The target was a DUF4911 domain-containing protein from Thermincola.

Target sequence: MGRRYKGKFCNRIQPDMLGTGEVYYEVRVDTDKINFFTKILEAHERLAFVVQVDPARGTLGMLSTKSQEHELMQVLQSLPLKIEIL

Starting minibinder: SRSRLSKAEMADLFIRVLERLVAKGNYLEASNLALATRQVIGPRGEEDVRGASAADRRKFRRLMRFIENPDDPDTEMTMEEIIEALRVFRRAVQ

Computed backbone of the complex, before any changes:
């Protein structure tokens, strides 16, 4: 039996946890833009899974594939947001 | 230009990463990733699984109740139960 972890900071996926062809990127956005960023990425169906890593600091993770990596970066560059890729 | 992954391929990616995290004992990372389960299934999940067995559809509906009511302790699932329900979805969308 497991319960959801409710800590203030979520554990981050690290590169050594990924397999071949899997990519994970972290970004920082202004905290008041988190919901907007997430909804835009969700509207780009099947491009990436968006996970909040540190919502107090505006840090989000994105799980995707190597084959979609270029398109994911193009989408991030197109957004009307200040985005820091970590 | 780029072809996006199919629904089945996206589900497979999500499940493979969840399984690996659990197998390595990274349960907090797995739980955090599992919060994105709604993104895997999308809005037509019930339609997607209508061809599955009754037992499999029950597993999927339990997952949907958990997603829709995450604060209800009666809907709580283990990581293994979440992964098994996601496998039902992956099979249904192949």
């Amino acid at each position: 039996m497991g319960r959801r972890y409710k800590g203030k900071f979520c554990n981050r996926i690290q590169p050594d946890m990924l397999g071949t062809g899997e990519v994970y990127y972290e970004v920082r956005v202004d905290t008041d833009k988190i919901n907007f960023f997430t909804k835009i990425l969700e509207a780009h169906e099947r491009l990436a899974f968006v996970v909040q890593v540190d919502p107090a600091r505006g840090t989000l993770g994105m799980l995707s594939t190597k084959s979609q990596e270029h398109e994911l970066m193009q989408v991030l560059q197109s957004l009307p947001l200040k985005i820091e890729i970590l | 230009s780029r072809s996006r992954l199919s629904k089945a391929e996206m589900a497979d990616l999500f499940i493979r990463v969840l399984e690996r995290l659990v197998a390595k004992g990274n349960y907090l990372e797995a739980s955090n990733l599992a919060l994105a389960t709604r993104q895997v299934i999308g809005p037509r999940g019930e339609e997607d699984v209508r061809g599955a067995s009754a037992a499999d559809r029950r597993k999927f509906r339990r997952l949907m109740r958990f997603i829709e009511n995450p604060d209800d302790p009666d809907t709580e699932m283990t990581m293994e139960e979440i992964i098994e329900a996601l496998r039902v979805f992956r099979r249904a969308v192949q």

All structures and binding effects described here were predicted by computer, and none was measured.

The first trial made the mutation E29Q, at a binder loop glutamate that rested against the target's N11 and M17. Our model estimated that E29Q greatly diminished binding. The glutamine kept N11 and hydrogen-bonded to the backbone of target R12, but left M17, while binder L13, L21 and L33 also lost contacts. The new bond apparently could not repay the lost packing, and the starting design remained the running best.

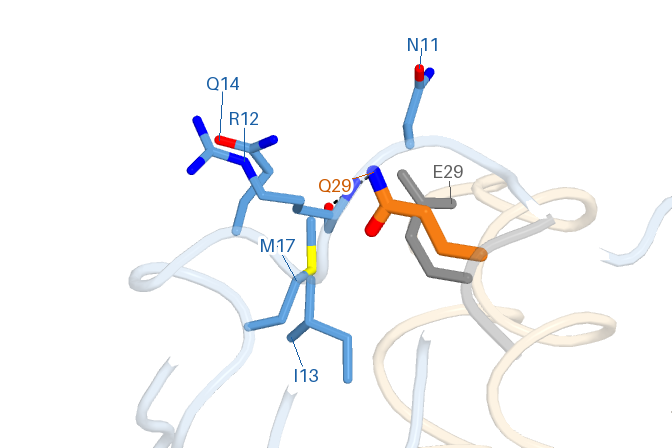
E29Q beside target N11, R12 and M17, with the old side chain gray, the new one orange and target residues blue. In every panel, a dashed line is a polar contact in that particular model; the discussion ignores those that don't recur across predictions.

Next came L13Q+L33Y. On the binder's first helix, L13 lay among the target's E22, F49, L63, S64 and T65, and from the second helix L33 also touched L63. The pair was predicted to compromise affinity severely. The model could no longer place the binder reliably. A polar amide and a bulky ring could each have disturbed this largely hydrophobic patch, but their effects could not be separated.

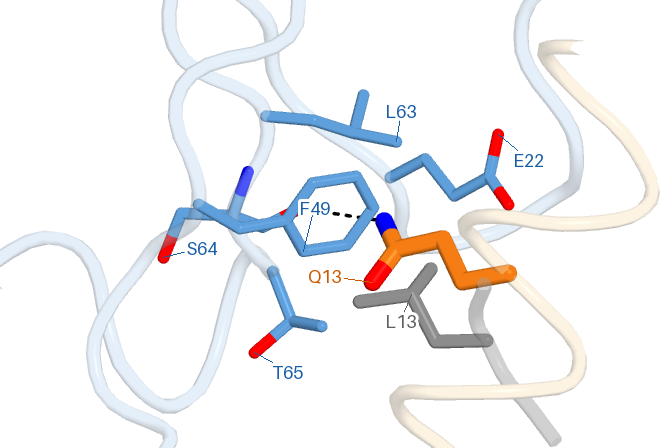
L13Q among target E22, F49, L63, S64 and T65.

In R4T+F14I, the binder's loop residue R4 had hydrogen-bonded to target H44 and the E45 backbone, touched L47 and formed a salt bridge with E71. F14, on the first helix, had leaned on target F49. With the running best as reference, computed affinity decreased sharply. Threonine kept the backbone bond and touched target E45 and R46, but lost H44, L47 and E71, while isoleucine still met F49. Losing arginine's reach and charge was a plausible cause, though the branched isoleucine may also have fitted poorly.

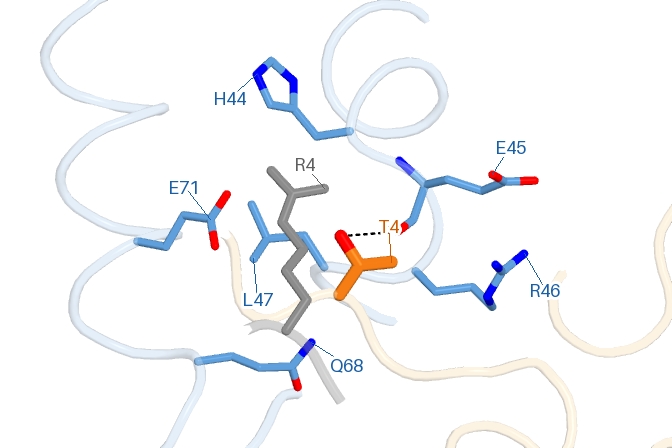
R4T near target H44, E45, R46, L47 and E71.

L13Y changed only the binder leucine that sat against target F49, L63 and their neighbours. With L13Y present, the binder's hold was expected to loosen greatly. No dependable bound arrangement emerged, suggesting that a site suited to leucine could not take a larger ring with a polar tip.

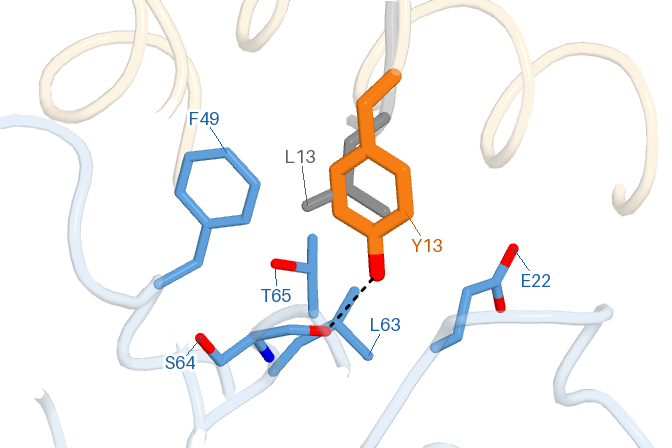
L13Y with target E22, F49, L63, S64 and T65.

The next trial, L5M, altered a binder loop leucine that touched target T65 and Q68 and hydrogen-bonded through its backbone to R46. The L5M form was predicted to grip the target far less tightly. Methionine added a backbone-to-backbone bond and packing with R46 and kept Q68, but left T65, and binder L21 lost target I13. These mixed changes did not explain so large a drop.

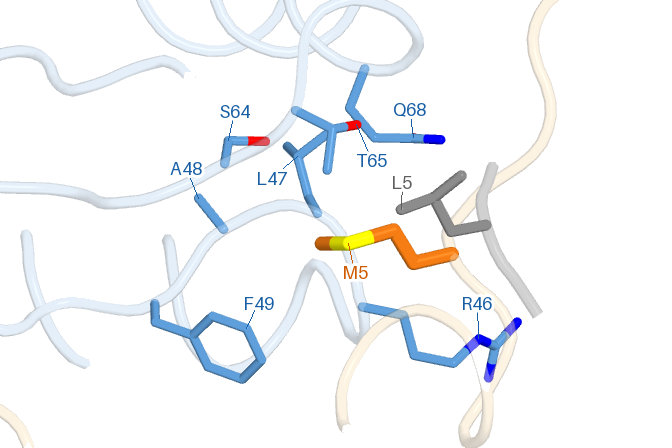
L5M beside target R46, T65 and Q68.

L5Q put a polar side chain in place of that same leucine, next to target R46, T65 and Q68. The model estimated that it strongly diminished binding. Glutamine found no lasting contact, the binder shifted, and its R4 lost target H44 and E45, although its E9 gained hydrogen bonds to target T65 and S67. A hydrophobic side chain here probably helped seat the loop.

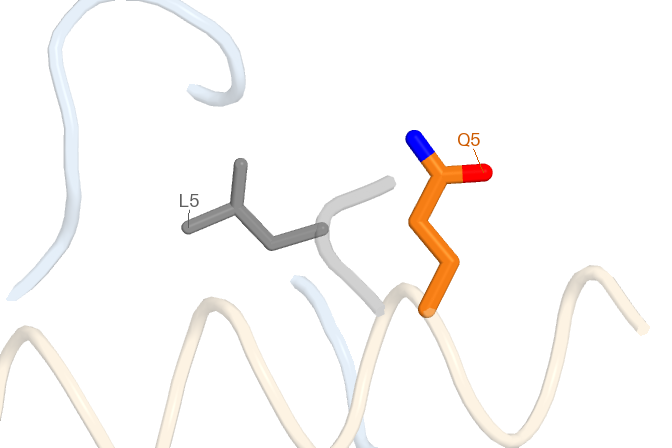
L5Q, with the old binder laid onto the new pose and no target residue near enough to draw.

Still on the starting design, L5M+F14M replaced both the loop leucine by target T65 and Q68 and the first-helix phenylalanine on target F49. The pair was predicted to boost affinity, and it became the running best. Binder M5 bonded to the backbone of target R46 and touched R46, L47 and Q68, while M14 kept F49. Binder S3 and N32 gained hydrogen bonds to target Q68 and N11, respectively. Since L5M alone had done badly, F14M made the difference in this background, perhaps because a flexible side chain let helix and loop settle together.

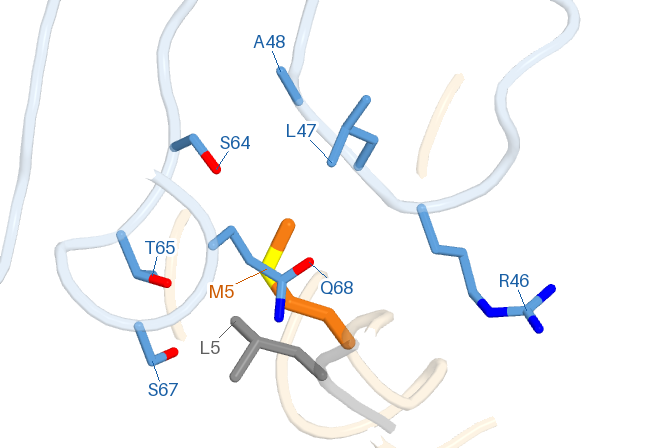
L5M among target R46, L47, T65 and Q68.

R20Y replaced a first-helix arginine that formed a salt bridge with target E22. Relative to the new running best, predicted affinity decreased. Tyrosine lay against target Q14 and M17 instead, the binder moved, and its R4 lost target H44. The ring's packing seemed a poor substitute for the charge pair.

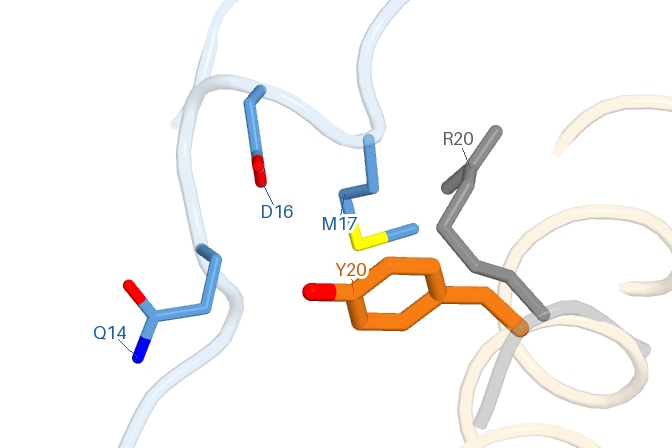
R20Y near target Q14, D16 and M17, with the old binder superimposed on the new pose.

E29S+S31A changed the binder loop glutamate by target N11 and M17, along with a second-helix serine that only grazed target Y5 and C10. With both present, the modelled hold loosened. Binder S29 bonded to the backbone of target R12, and A31 touched target Y5. As with E29Q, position 29 had traded packing for a hydrogen bond, which may have been the cost. Binder R62 also came near the target's R4, a possible source of repulsion.

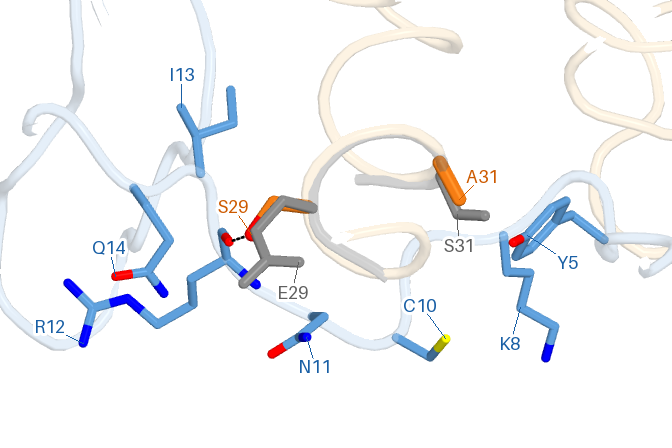
E29S+S31A beside target Y5, C10, N11 and R12.

R4Y+R38I removed two binder arginines. R4 had engaged the target's H44 to L47 loop and E71, whereas R38, on the second helix, had only brushed target E42. This form was predicted to grip far less tightly. The model settled on no convincing complex. Both mutations removed positive charge near a target glutamate, and the richer contacts of binder R4 made its loss the likelier cause, though this was not isolated.

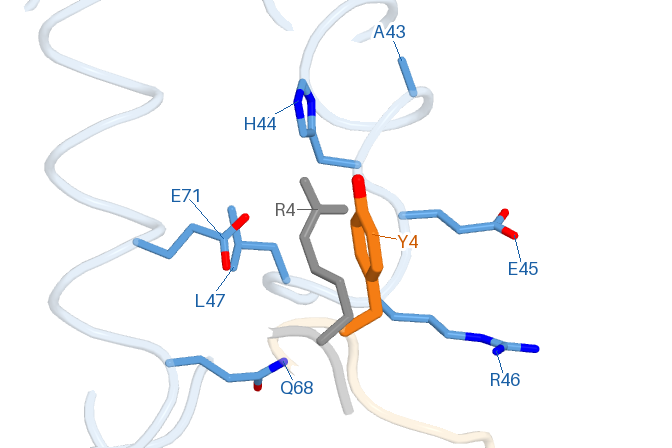
R4Y with target H44, E45, R46, L47 and E71.

V17A+L28V trimmed a first-helix valine that touched target L63 and a binder loop leucine that touched target N11. By our model's estimate, the pair greatly diminished binding. The binder's placement became uncertain, leaving no contacts to interpret. Either shorter side chain might have left a gap in the interface.

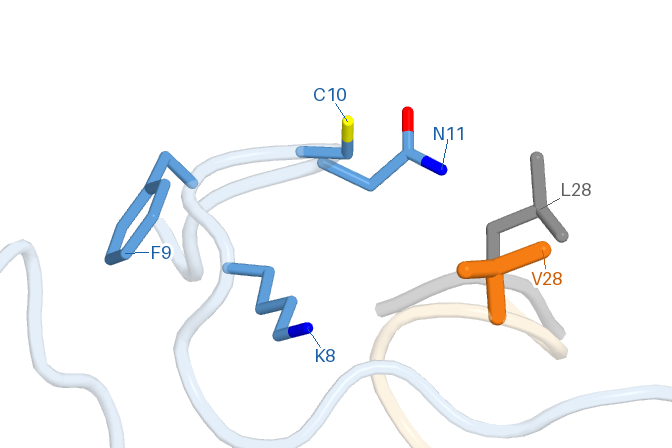
L28V near target K8, F9, C10 and N11.

M10F put a ring on the first helix, where methionine had lain against target R46 and F49. The mutation boosted predicted affinity and joined L5M+F14M in the running best. Phenylalanine kept both contacts and added target A48. Binder M5 reached target T65 and binder K7 reached R46, although binder R4 lost contacts with H44. The broad, rigid ring probably covered this stretch of the target more fully.

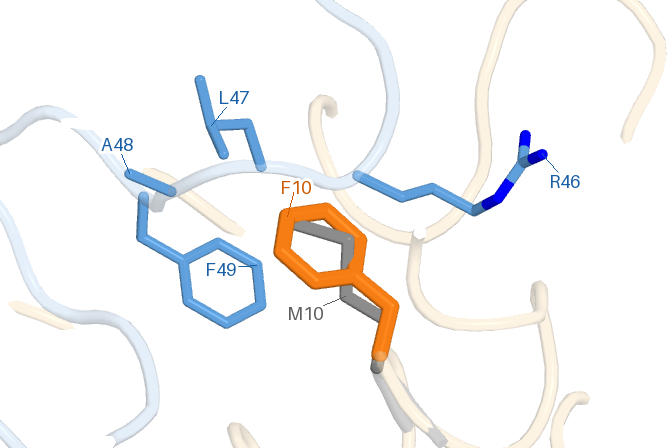
M10F against target R46, L47, A48 and F49.

E76D shortened a binder loop glutamate that had no regular partner on the target. Computed affinity was roughly maintained, and the running best was unchanged. Aspartate had no partner either, as one might expect of a conservative swap outside the interface. Binder F66 lost its contact with target M1 at little apparent cost.

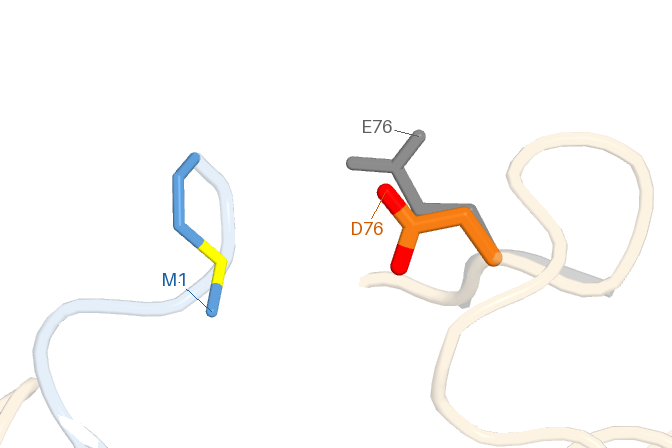
E76D shown with target M1.

In R20Y+L33M, the binder's arginine had paired with target E22 and bonded to the M17 backbone, while its leucine had touched target L63. With these two in place, the hold was expected to loosen. The binder shifted, tyrosine hydrogen-bonded to target D16 and touched M17, and the new methionine made no stable contact. Both trials containing R20Y thus pointed to the value of the E22 salt bridge, though L33M may have contributed here.

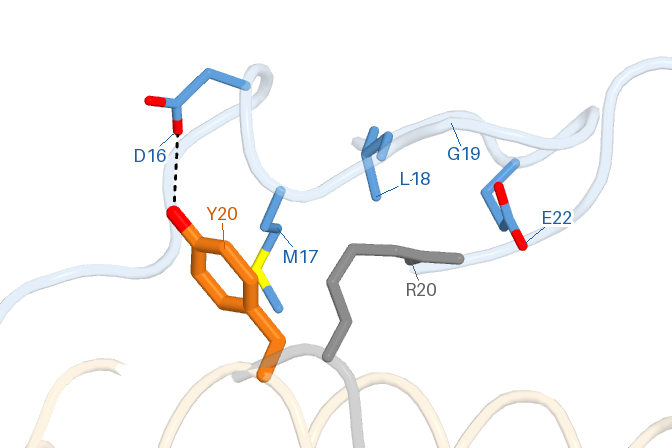
R20Y near target D16, M17 and E22.

L13S+F66D changed the binder leucine on the target's F49 and L63 patch, plus a fourth-helix phenylalanine touching target M1. The resulting form gripped far less tightly in the prediction. In a shifted complex, serine retained only F49, and aspartate formed a salt bridge with the target's R4. Lost hydrophobic packing at position 13 was the likely cause, consistent with the poor showing of the other replacements there.

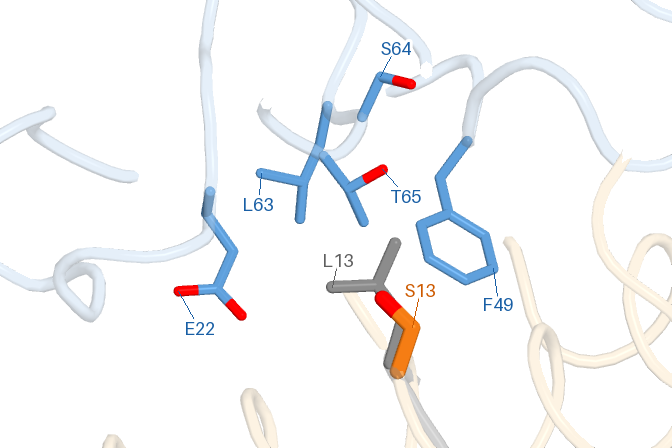
L13S among target E22, F49, L63, S64 and T65.

M5S shortened the binder loop methionine that rested on target R46, T65 and Q68. The model estimated a steep loss of binding. Serine made no persistent contact, binder R4 lost target E45 and R46, and the binder moved so that its E9 met target T65 and S67. This echoed L5Q, again suggesting that a polar residue could not anchor the loop.

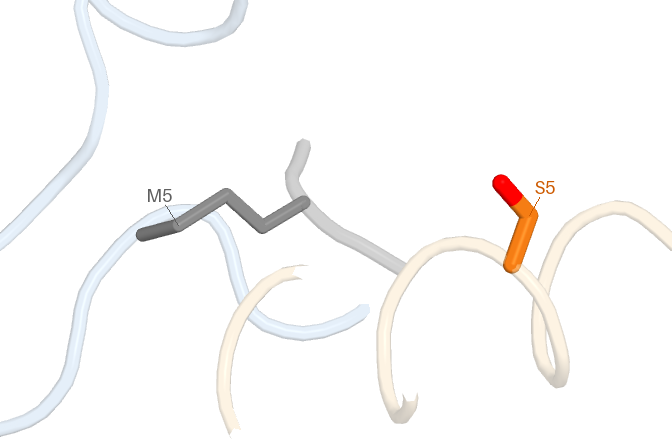
M5S, with the old binder overlaid on the new pose and no target residue close enough to show.

F66M replaced the fourth-helix ring that touched target M1. The mutation was predicted to leave affinity about the same, and it was not carried forward. Methionine kept no steady contact, so the touch on the target's first residue appeared dispensable.

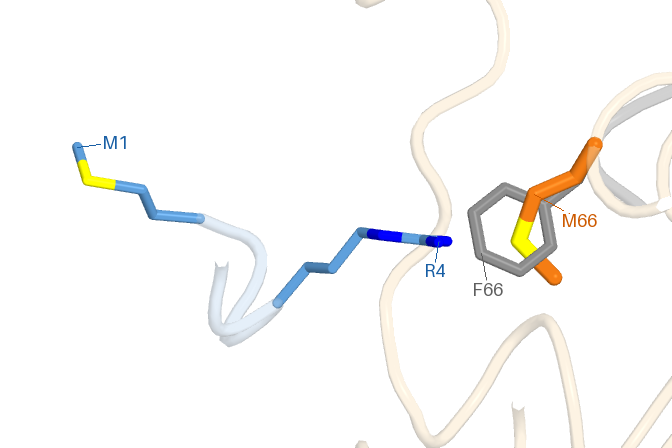
F66M near the target's M1 and R4.

N26V exchanged a binder loop asparagine lying against target M17 for a small hydrophobic residue. Against the running best, predicted affinity increased, and the mutation was kept. Valine met target C10 as the binder shifted. Binder R20, L21 and K24 gained packing with target L18, I13 and D16, respectively, while binder E29 left N11 and M17. Valine probably suited the nonpolar cysteine side chain, although the gain could also have come from the wider rearrangement.

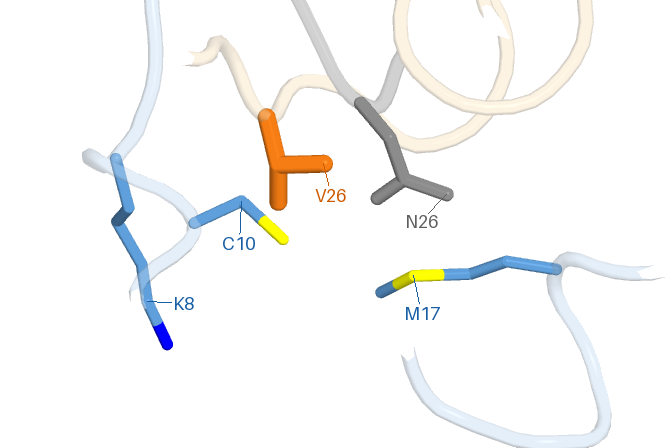
N26V with target K8, C10 and M17.

The overall best design was therefore L5M+M10F+F14M+N26V. It was predicted to bind far better than the starting design, with a confidently modelled interface.

Its sequence: SRSRMSKAEFADLMIRVLERLVAKGVYLEASNLALATRQVIGPRGEEDVRGASAADRRKFRRLMRFIENPDDPDTEMTMEEIIEALRVFRRAVQ

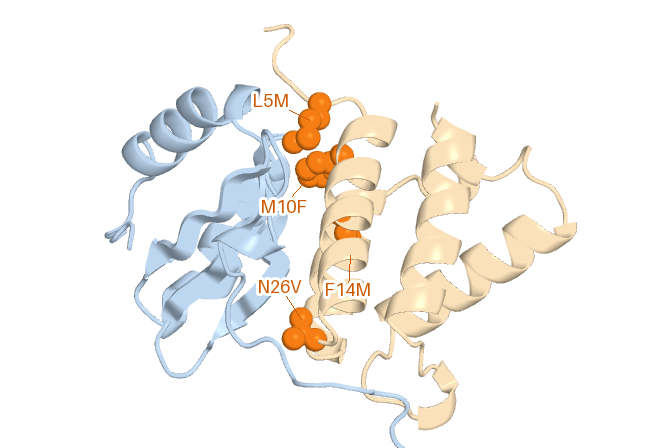
The whole final complex, with the target pale blue, the binder pale orange and the side chains that differ from the start as orange spheres.

So what did this target want from a binder? The predictions favored a hydrophobic face over the target's strand residues F49 and L63, supplied by binder F10, L13, M14 and V17, with A36 and V40 alongside. Position 10 did better with an aromatic ring, and position 14 with flexible methionine, at least in the company of M5. Position 13 favored leucine: tyrosine fared badly alone, as did glutamine and serine in paired mutations. Position 5 called for a sizeable hydrophobic side chain near target R46, T65 and Q68, though methionine paid off only together with F14M.

Around that core, the predictions favored long, positive side chains facing the target's acidic residues, with binder R4 at E71 and binder R16 and R20 at E22. They also favored valine at position 26, against target C10. In the final complex, the neighbouring binder G25 and Y27 made backbone bonds to the target's K8 to C10 loop, though neither they nor R16 were tested by mutation.

The predictions argued against polar residues at binder positions 5 and 13, giving up the arginines at 4 and 20, or trimming 17 and 28 together. Replacing E29 also went poorly in the designs where it was tried, while E76D and F66M offered little. An added hydrogen bond was repeatedly not enough when packing or a salt bridge was lost along with it.